# A nanobody meets a CGNR zinc finger protein

The target is a zinc finger CGNR domain-containing protein from an unclassified Curtobacterium, and the sequence may cover just one domain. Its binding site combines a helical surface with several loops and a short stretch of strand.

Target sequence: MLEGTATTRYEANPAPGDLALLQDLVNTVSVGPGADLLGSTDSATTWLASIGTGTGAGVDVDSLERLRRLRTAIRRLLGDGPAEHHQPVDLALRLRLDDDGITVPHDGGDFIEAKVAVALLEGRATGALSRLKLCANPDCQVAFFDQSKNGAGKWHSSARCGNAARVRAHRDRTISRTDTNSSTS

Starting nanobody: QVQLQESGGGLVQAGGSLRLSCAASGSISSSFPMGWYRQAPGKQRELLASISYLGLKEYADSVKDRFTISRDNAKNTVYLQINSLKPEDTAVYYCNSDILDEDGEVGNYWGQGTQVTVSS

Co-folded model of the target and the binder:
């Protein structure tokens, strides 16, 4: 199981197999605490090294922008919010057919993009992609893998994020009733 | 309980071949890329080959011309054909996979290992 630095800093349930790459890319930023690991070419290079998928050449500006665009697109895919004001992102995947079967060549600077495309296809084919979610707490939005039996988990931490959402909902109902009464009274 | 079980190891002369199998059993909802590893005494465990659910394969450079990985998703089984064996291939061979069970829990599982011994 892949253990990237972006996801482990949030103690979120890790996604299995190739989905771990998608999760870790998404978790390079969140609404909550933590630096954006794609904030610079240097930090992105460090992040890629931590997950063992880099080519060793470091991340240049164009590659950094592609990673950020992929991150944003995947966050929209996993989230339940509308994303009507975003450009679509195309993913390139080159497959090699030979006597041994189907492989993804390791050459070129698009290897990370190919790995992301594979992870999306594998996650869709196995059905497991539907369990990779963003935490429903709007102050958090960490990507987690839903390990609940029915696949209906909402929070990366029920104790931290589930409680916060319940407290916020109670406060908002109380404030709303108070504001309504004050306004008319 | 989910388990991985390797089989197919043994003693073989240099130049020979073996076919290793790794069967996953238990309450399995989905299995993910399955990998074959080996560990010789005193050395780190090294990844040899992996195969994704859709059949995409990757090989370590040290074995790509001699080893072939395959999988049968209906049987939750992965195979490693190891050809042209050399004494330096002597090691315990392990399989590893993440598995999503029918209760929604994810585990990372190793088999017990199967010994491959190559004599000159």
């Amino acid at each position: 199981m892949l253990e990237g630095t972006a996801t482990t800093r949030y103690e979120a349930n890790p996604a299995p197999g190739d989905l771990a790459l998608l999760q870790d890319l998404v978790n390079t930023v969140s609404v909550g605490p933590g630096a954006d690991l794609l904030g610079s070419t240097d930090s992105a290079t460090t992040w890629l090294a931590s997950i063992g998928t880099g080519t060793g050449a470091g991340v240049d500006v164009d590659s950094l922008e592609r990673l950020r665009r992929l991150r944003t697109a995947i966050r929209r895919l996993l989230g339940d919010g509308p994303a009507e004001h975003h450009q679509p992102v195309d993913l390139a995947l080159r497959l090699r057919l030979d006597d041994d079967g189907i492989t993804v060549p390791h050459d070129g600077g698009d290897f990370i993009e190919a790995k992301v495309a594979v992870a999306l296809l594998e996650g869709r084919a196995t059905g497991a992609l539907s369990r990779l979610k963003l935490c429903a707490n709007p102050d958090c939005q960490v990507a987690f893998f839903d390990q609940s039996k029915n696949g209906a988990g909402k929070w990366h931490s029920s104790a931290r994020c589930g409680n916060a959402a319940r407290v916020r909902a109670h406060r908002d109902r109380t404030i709303s009733r108070t504001d309504t009464n004050s306004s008319t009274s | 309980q989910v388990q991985l079980q390797e089989s197919g190891g043994g003693l073989v002369q240099a130049g020979g071949s073996l076919r290793l199998s790794c069967a996953a059993s238990g309450s399995i909802s989905s299995s993910f890329p399955m990998g074959w590893y080996r560990q010789a005494p005193g050395k780190q465990r090294e990844l040899l080959a992996s195969i994704s659910y859709l059949g995409l394969k990757e090989y370590a450079d040290s074995v790509k011309d001699r080893f072939t990985i395959s999988r049968d998703n209906a049987k939750n089984t992965v195979y490693l054909q190891i050809n042209s064996l050399k004494p330096e291939d002597t090691a315990v061979y392990y399989c590893n996979s993440d598995i999503l069970d029918e209760d929604g829990e994810v585990g990372n599982y190793w088999g017990q290992g199967t010994q491959v011994t190559v004599s000159s």

Residues are numbered sequentially along each chain, without an antibody numbering scheme. Every structure and binding outcome here is computed, and none is measured. Each round mutates the parent sequence, the best design so far, and mutations carry forward only if predicted binding improves.

## The CDR2 and CDR3 loops

Problem: In round 1, what comes of mutating nanobody Glu58 to Gln in CDR2 and Val106 to His in CDR3?

Solution: The pair is predicted to bind worse. His106 adds hydrogen bonds to target Gln147 and the Pro14 backbone, but neutral Gln58 gives up a salt bridge to target Lys115. The new bonds may not repay that loss.

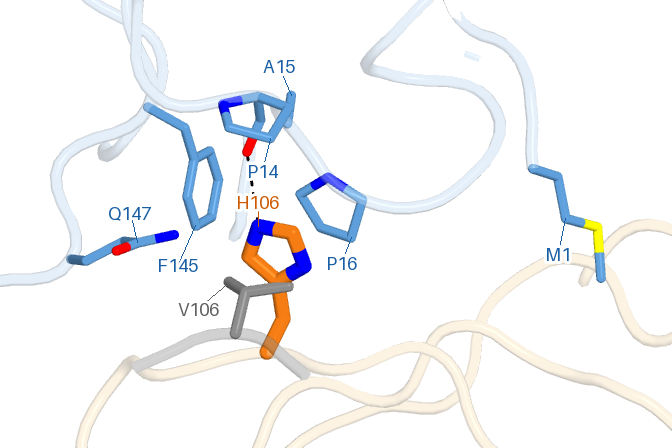
Val106 to His near target Pro14, Pro16, Phe145 and Gln147, with the old side chain gray, the new one orange and target residues blue. Throughout, dashed lines are the polar contacts of just the one model drawn; the discussion ignores those that don't recur across predictions.

Problem: Round 2 takes Tyr53 to Ser in CDR2 and Gly104 to Arg in CDR3. How does it fare?

Solution: Predicted binding is far weaker, and the nanobody has no reliable placement. Tyr53 lies against target Thr126 in the parent, while Gly104 only grazes the target near Arg131. Losing the ring or bringing two arginines together could each be responsible.

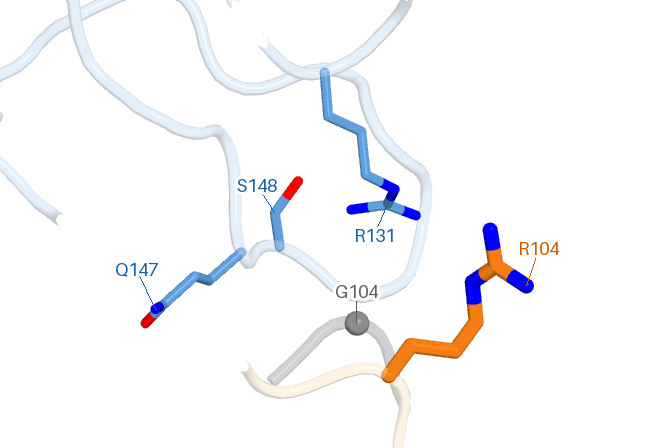
Gly104 to Arg, with target Arg131, Gln147 and Ser148.

Problem: What about Lys57 to Arg in CDR2 with Asn108 to Asp in CDR3, in round 3?

Solution: Predicted binding is about the same. Arg57 keeps its hydrogen bonds to the target backbone at Asp100 and Ile102 and spreads onto Gly101 and Thr103, but the salt bridge to Asp100 goes. Asp108 lets go of target Met1. Gains and losses may cancel.

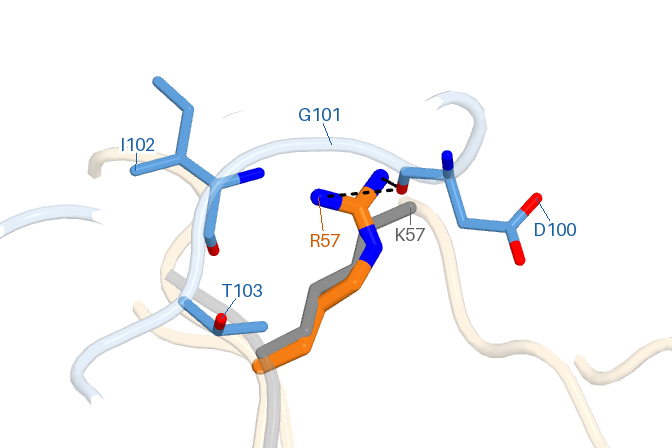
Lys57 to Arg beside target Asp100, Gly101, Ile102 and Thr103.

## CDR2 along the helix

Problem: Round 4 mutates Ser52 to Lys and Leu56 to Tyr. How does CDR2 take the larger side chains?

Solution: The pair is computed to be unfavorable. Lys52 trades serine's hydrogen bond to target Glu122 for a salt bridge to Asp18, and comes close to target Lys115, which may repel it. Tyr56 keeps leucine's contacts with target Ile102 and Val118 and adds Val104.

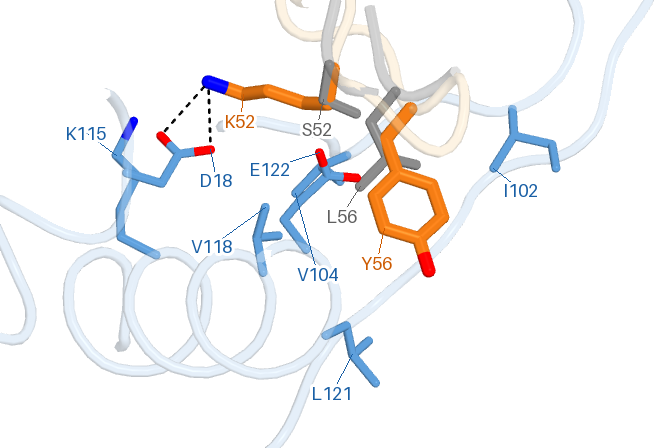
Leu56 to Tyr and Ser52 to Lys, with target Asp18, Ile102, Val104, Lys115, Val118 and Glu122.

Problem: What happens in round 5, with Tyr53 to Arg and Tyr59 to Lys?

Solution: Predicted binding is weaker. Arg53 keeps its backbone hydrogen bond to target Glu122 but leaves Thr126, and Lys59 loses tyrosine's hold on target Asp100. The nanobody shifts, breaking the hydrogen bonds from its Lys57 to the target backbone. Positive charges near acidic residues seem insufficient to replace that fit.

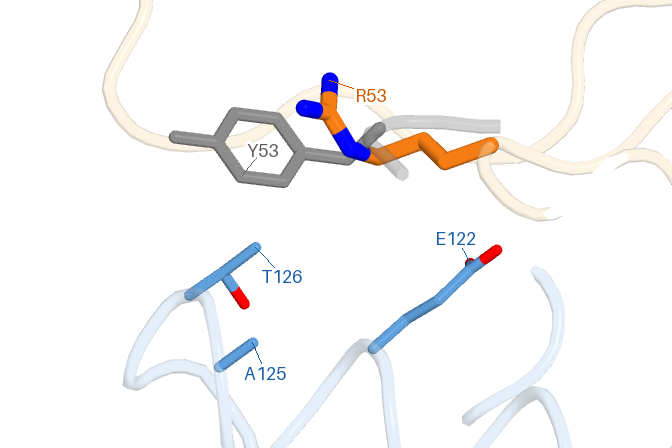
Tyr53 to Arg near target Glu122, Ala125 and Thr126.

## The CDR3 tip and the helical surface

Problem: Round 6 reverses a charge in CDR3, Glu105 to Lys. What is the effect?

Solution: This design is predicted to bind better and becomes the parent sequence. Both side chains only brush target Gln147, so direct contacts do not explain it. Elsewhere, nanobody Glu58 gains a hydrogen bond to target His106. Easing the negative charge of an acidic CDR3 might help.

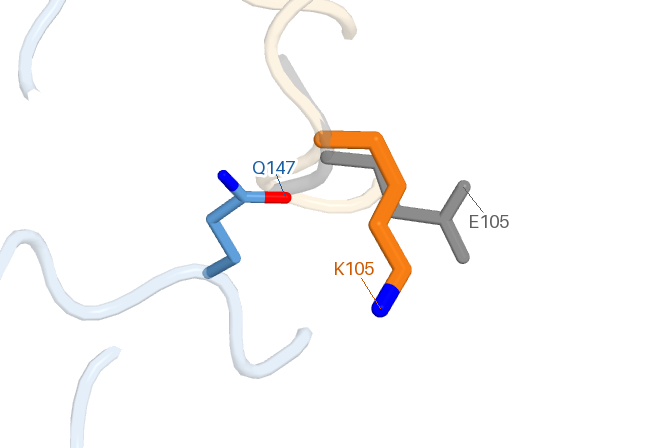
Glu105 to Lys beside target Gln147.

Problem: Do Ser52 to Asn and Asp103 to Glu make a difference in round 7?

Solution: Together they are computed to be roughly neutral. Asn52 touches target Glu122 without serine's hydrogen bond, and Glu103 rests on target Lys149 without aspartate's salt bridge. Neither bond appears essential when a similar residue stays in contact.

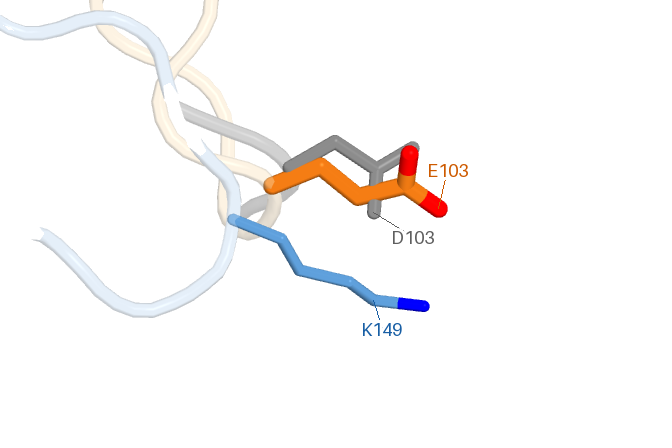
Asp103 to Glu beside target Lys149.

Problem: Round 8 pairs Tyr53 to Val with Leu100 to Phe in CDR3. Where does that lead?

Solution: Predicted binding weakens. Val53 keeps tyrosine's main contacts, and Phe100 reaches beyond target Phe145 to Ala128 and Arg131. However, nanobody Phe32 loses target Thr126 and Ala128, and the salt bridge to target Lys149 breaks. The new ring may be crowding Phe32.

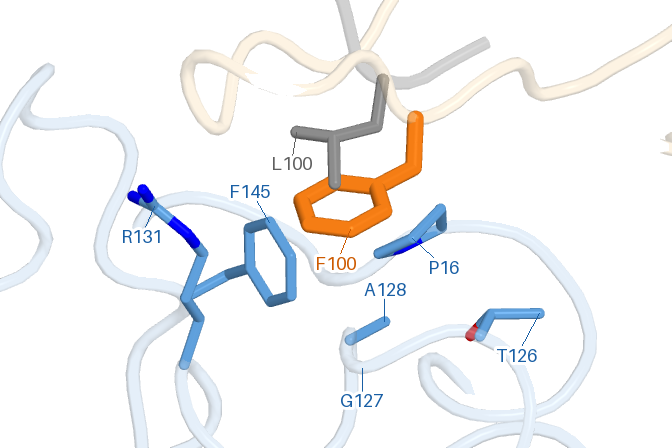
Leu100 to Phe, with target Thr126, Ala128, Arg131 and Phe145.

## Around the target's Pro16 loop

Problem: In round 9, how do Leu54 to Phe in CDR2 and Asp98 to Gln in CDR3 fare?

Solution: They are computed to be unfavorable. Phe54 stays on target Leu121 and Glu122 but misses Ala125. Gln98 keeps the hydrogen bond to the target's Gly17 backbone while packing less closely there. Nanobody Lys57 and Glu58 also lose hydrogen bonds, suggesting that the extra bulk unsettles CDR2.

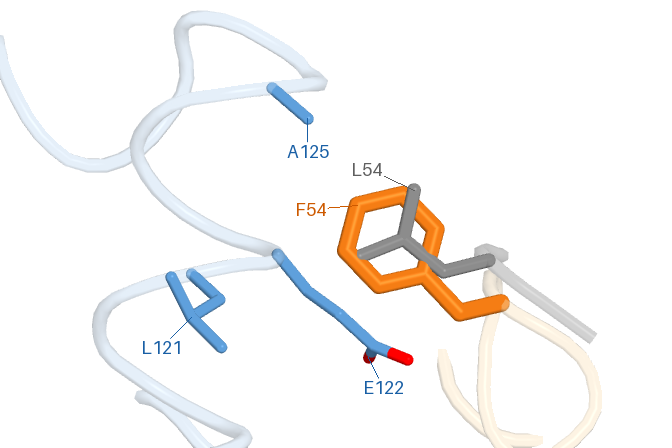
Leu54 to Phe against target Leu121, Glu122 and Ala125.

Problem: What does nanobody Asp98 to Phe do alone, in round 10?

Solution: The mutant is predicted to bind much worse. Phenylalanine lies on target Pro14, Ala15 and Pro16, but its ring cannot hydrogen-bond to the Gly17 backbone. The nanobody shifts, pulling its Leu54 off target Leu121 and its Leu100 off Phe145. This spot probably needs a polar side chain.

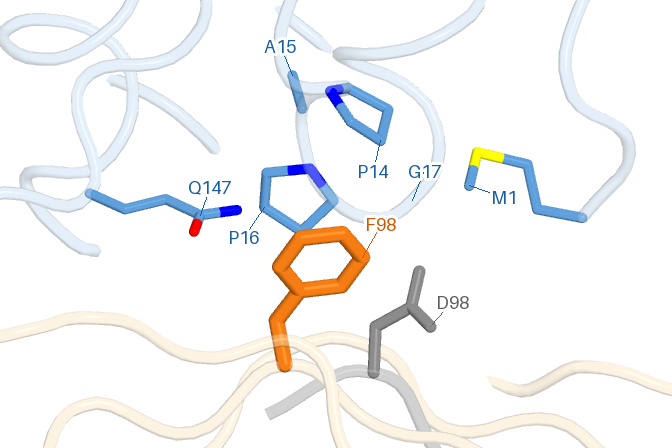
Asp98 to Phe near target Pro14, Ala15, Pro16 and Gly17.

Problem: Round 11 combines Phe32 to Tyr in CDR1 with Asp98 to Ser. What follows?

Solution: Predicted binding is weaker. Ser98 preserves the hydrogen bond to target Gly17, but Tyr32 retains only Pro16, losing phenylalanine's contacts with target Gly17, Leu19, Thr126 and Ala128. The nanobody moves and again releases target Leu121 and Phe145. The added hydroxyl may fit poorly, though either mutation could drive the shift.

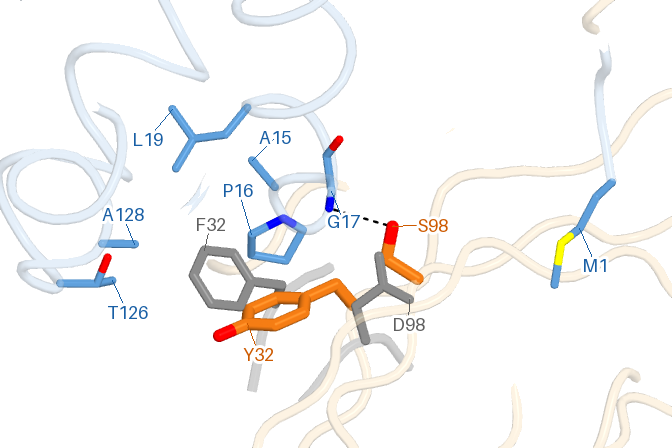
Phe32 to Tyr and Asp98 to Ser, with target Pro16, Gly17, Leu19, Thr126 and Ala128.

## CDR2 beside the target's Ile102 loop

Problem: How does Leu56 to Met do in round 12?

Solution: Predicted binding is essentially unchanged. Met56 keeps target Val118 and exchanges Ile102 for Leu95 and Val104. This hydrophobic patch seems to accept either aliphatic shape.

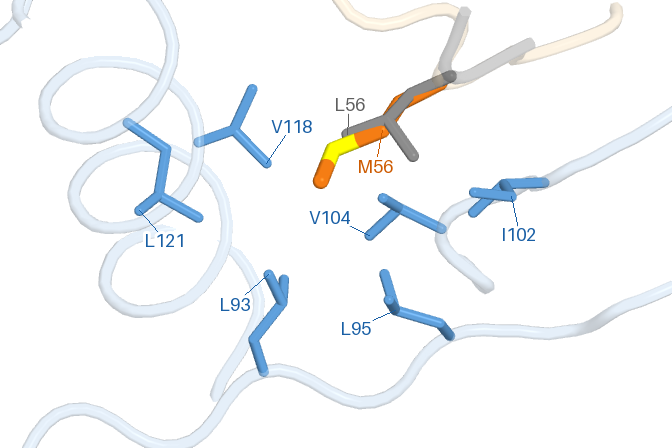
Leu56 to Met among target Leu95, Ile102, Val104 and Val118.

Problem: Round 13 removes two charges, Lys57 to Leu and Glu58 to Asn. What is the result?

Solution: The pair is computed to be strongly unfavorable. Leu57 lies along the target loop, but its side chain cannot bond to target Asp100. Asn58 swaps a hydrogen bond to target His106 for one to the Val104 backbone. The nanobody shifts, and its Phe32 leaves target Pro16, Thr126 and Ala128, a distant loss that may outweigh the local packing.

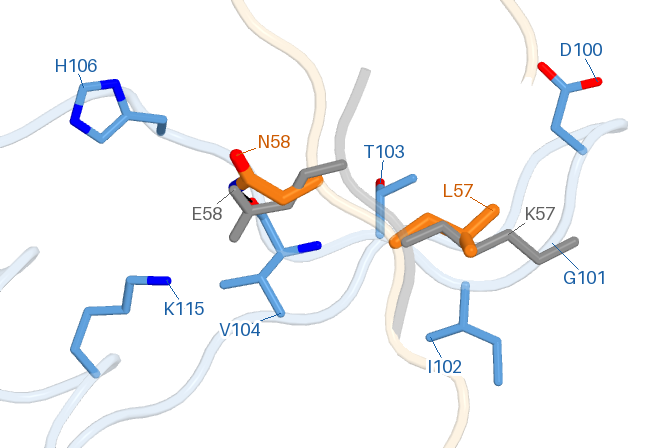
Lys57 to Leu and Glu58 to Asn, with target Asp100, Ile102, Thr103, Val104 and His106.

## Across all three CDRs

Problem: What do Phe32 to Met and Leu100 to Gly bring in round 14?

Solution: Predicted binding is far weaker, and no convincing complex emerges. In the parent, Phe32 spans the target's Pro16 loop and Ala128, while Leu100 covers target Phe145. Replacing the ring and removing the leucine side chain together probably strips away too much hydrophobic contact.

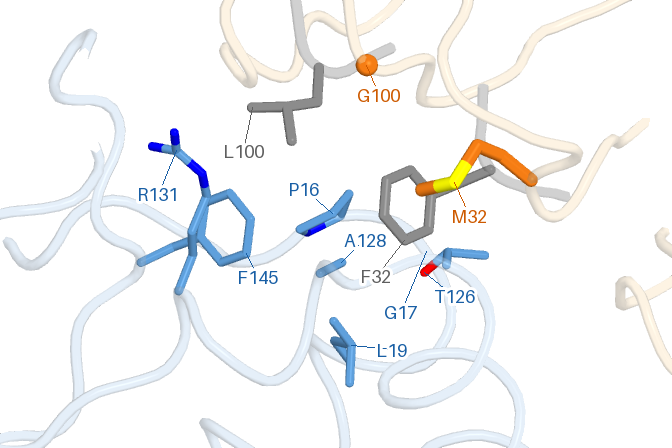
Phe32 to Met and Leu100 to Gly, with target Pro16, Leu19, Ala128 and Phe145.

Problem: Round 15 mutates Ser30 to Thr in CDR1 and Lys57 to Tyr. How does it compare?

Solution: The pair is computed to be favorable, and both mutations join the parent sequence. Thr30 touches target Thr126 as serine does, while nanobody Phe32 slips off it. Tyr57 gives up lysine's polar bonds but covers the target from Asp100 to Thr103 and hydrogen-bonds to target Asp98. A broad ring with a polar tip plausibly suits this loop, although its effect is not isolated.

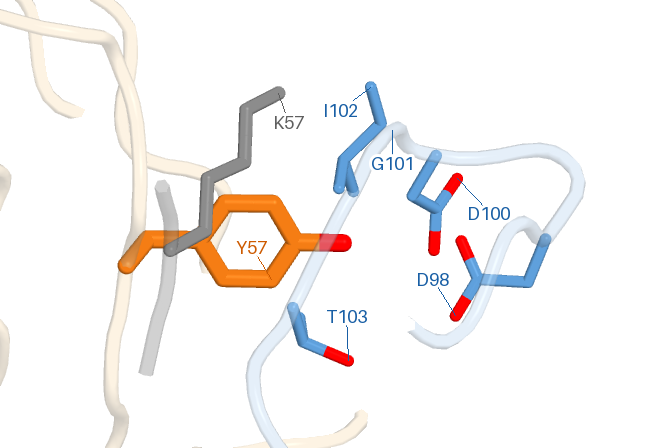
Lys57 to Tyr along target Asp98, Asp100, Gly101, Ile102 and Thr103.

Problem: And Tyr59 to Asn with Leu100 to Met, in round 16?

Solution: Predicted binding is stronger, and this becomes the parent sequence. Tyr59 has no lasting target contact by now, nor does Asn59. Met100 lies on target Arg131 and Phe145, as leucine does in the parent. The gain may be indirect, since nanobody Tyr57 adds packing on target Asp98 and backbone hydrogen bonds to Ile102 and Thr103.

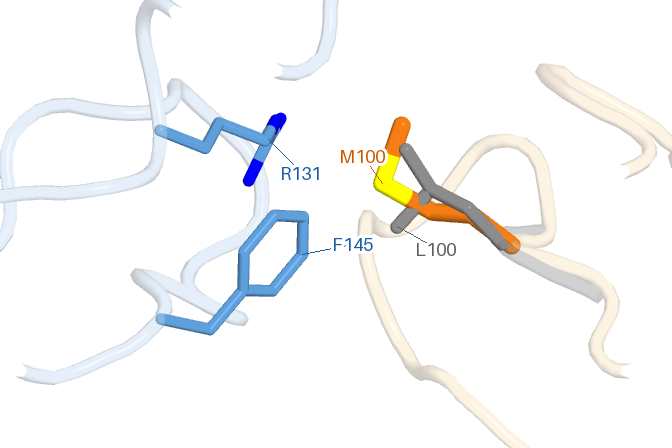
Leu100 to Met against target Arg131 and Phe145.

Problem: Round 17 takes Phe32 to Tyr and Tyr57 to Val. How does that go?

Solution: The design is predicted to bind worse. Tyr32 exchanges target Gly17 for Thr126. Val57 keeps the backbone bond to target Ile102 but packs only on Thr103 and loses the hydrogen bond to target Asp98. Valine is probably too short to cover the loop, and a new bond from nanobody Asn59 to target Asp100 does not appear to compensate.

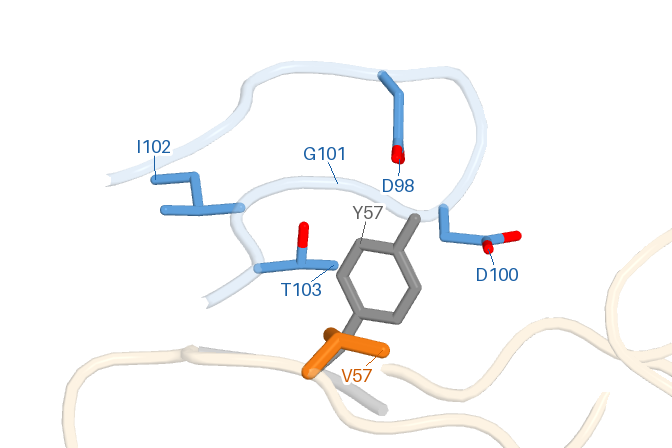
Tyr57 to Val beside target Asp98, Asp100, Gly101, Ile102 and Thr103.

Problem: In round 18, what comes of Ser31 to Asn in CDR1 and Asp103 to Phe?

Solution: Predicted binding is much weaker. Asn31 loses only a glancing contact with target Thr126. Phe103 rests on target Lys149 without aspartate's salt bridge or backbone hydrogen bond, and nanobody Met100 loses target Arg131. Since glutamate is tolerated in round 7 without the bridge, the ring's bulk or lack of charge may be the trouble.

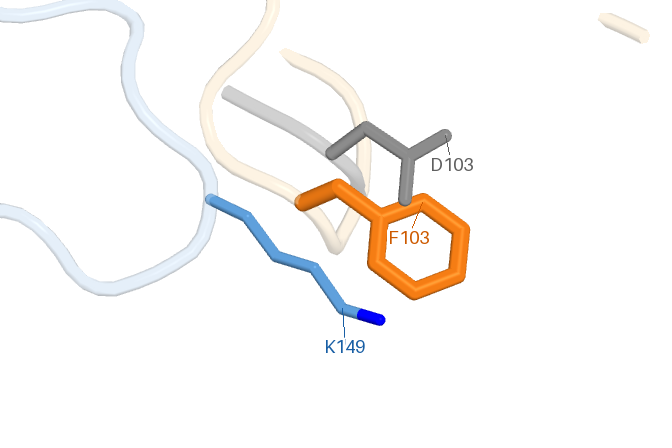
Asp103 to Phe beside target Lys149.

## The whole interface

The best design comes from round 16 and carries Ser30 to Thr, Lys57 to Tyr, Tyr59 to Asn, Leu100 to Met and Glu105 to Lys. It is predicted to bind far better than the starting nanobody, with a confidently modelled interface.

Final nanobody: QVQLQESGGGLVQAGGSLRLSCAASGSISTSFPMGWYRQAPGKQRELLASISYLGLYENADSVKDRFTISRDNAKNTVYLQINSLKPEDTAVYYCNSDIMDEDGKVGNYWGQGTQVTVSS

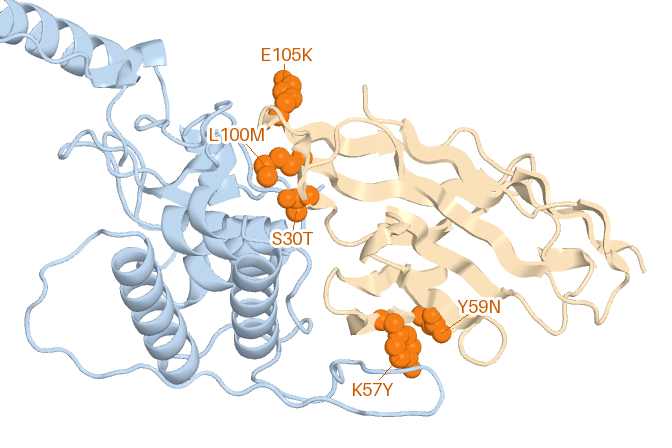
The final complex, with the target pale blue, the nanobody pale orange and side chains that differ from the start as orange spheres.

What does this target want? Most mutations come in pairs, so single-position preferences are largely inferred. In CDR1, the predictions favor Phe32 between the target's Pro16 loop and Ala128. In CDR2, they favor a small polar residue at 52 and Tyr53 and Leu54 around target Glu122, with leucine or methionine at 56 on Val118. Position 57 suits a long side chain with a polar tip, especially tyrosine, along the target's Ile102 loop, with Glu58 beside it reaching target His106.

In CDR3, the predictions favor Asp98 at the target's Gly17 backbone, methionine or leucine at 100 on target Phe145, an acidic residue at 103 facing target Lys149, and lysine over glutamate at 105. They argue against phenylalanine at nanobody positions 54, 98, 100 and 103, nonpolar aliphatic residues at 57, and any new contact that comes at the cost of Phe32's packing across the site.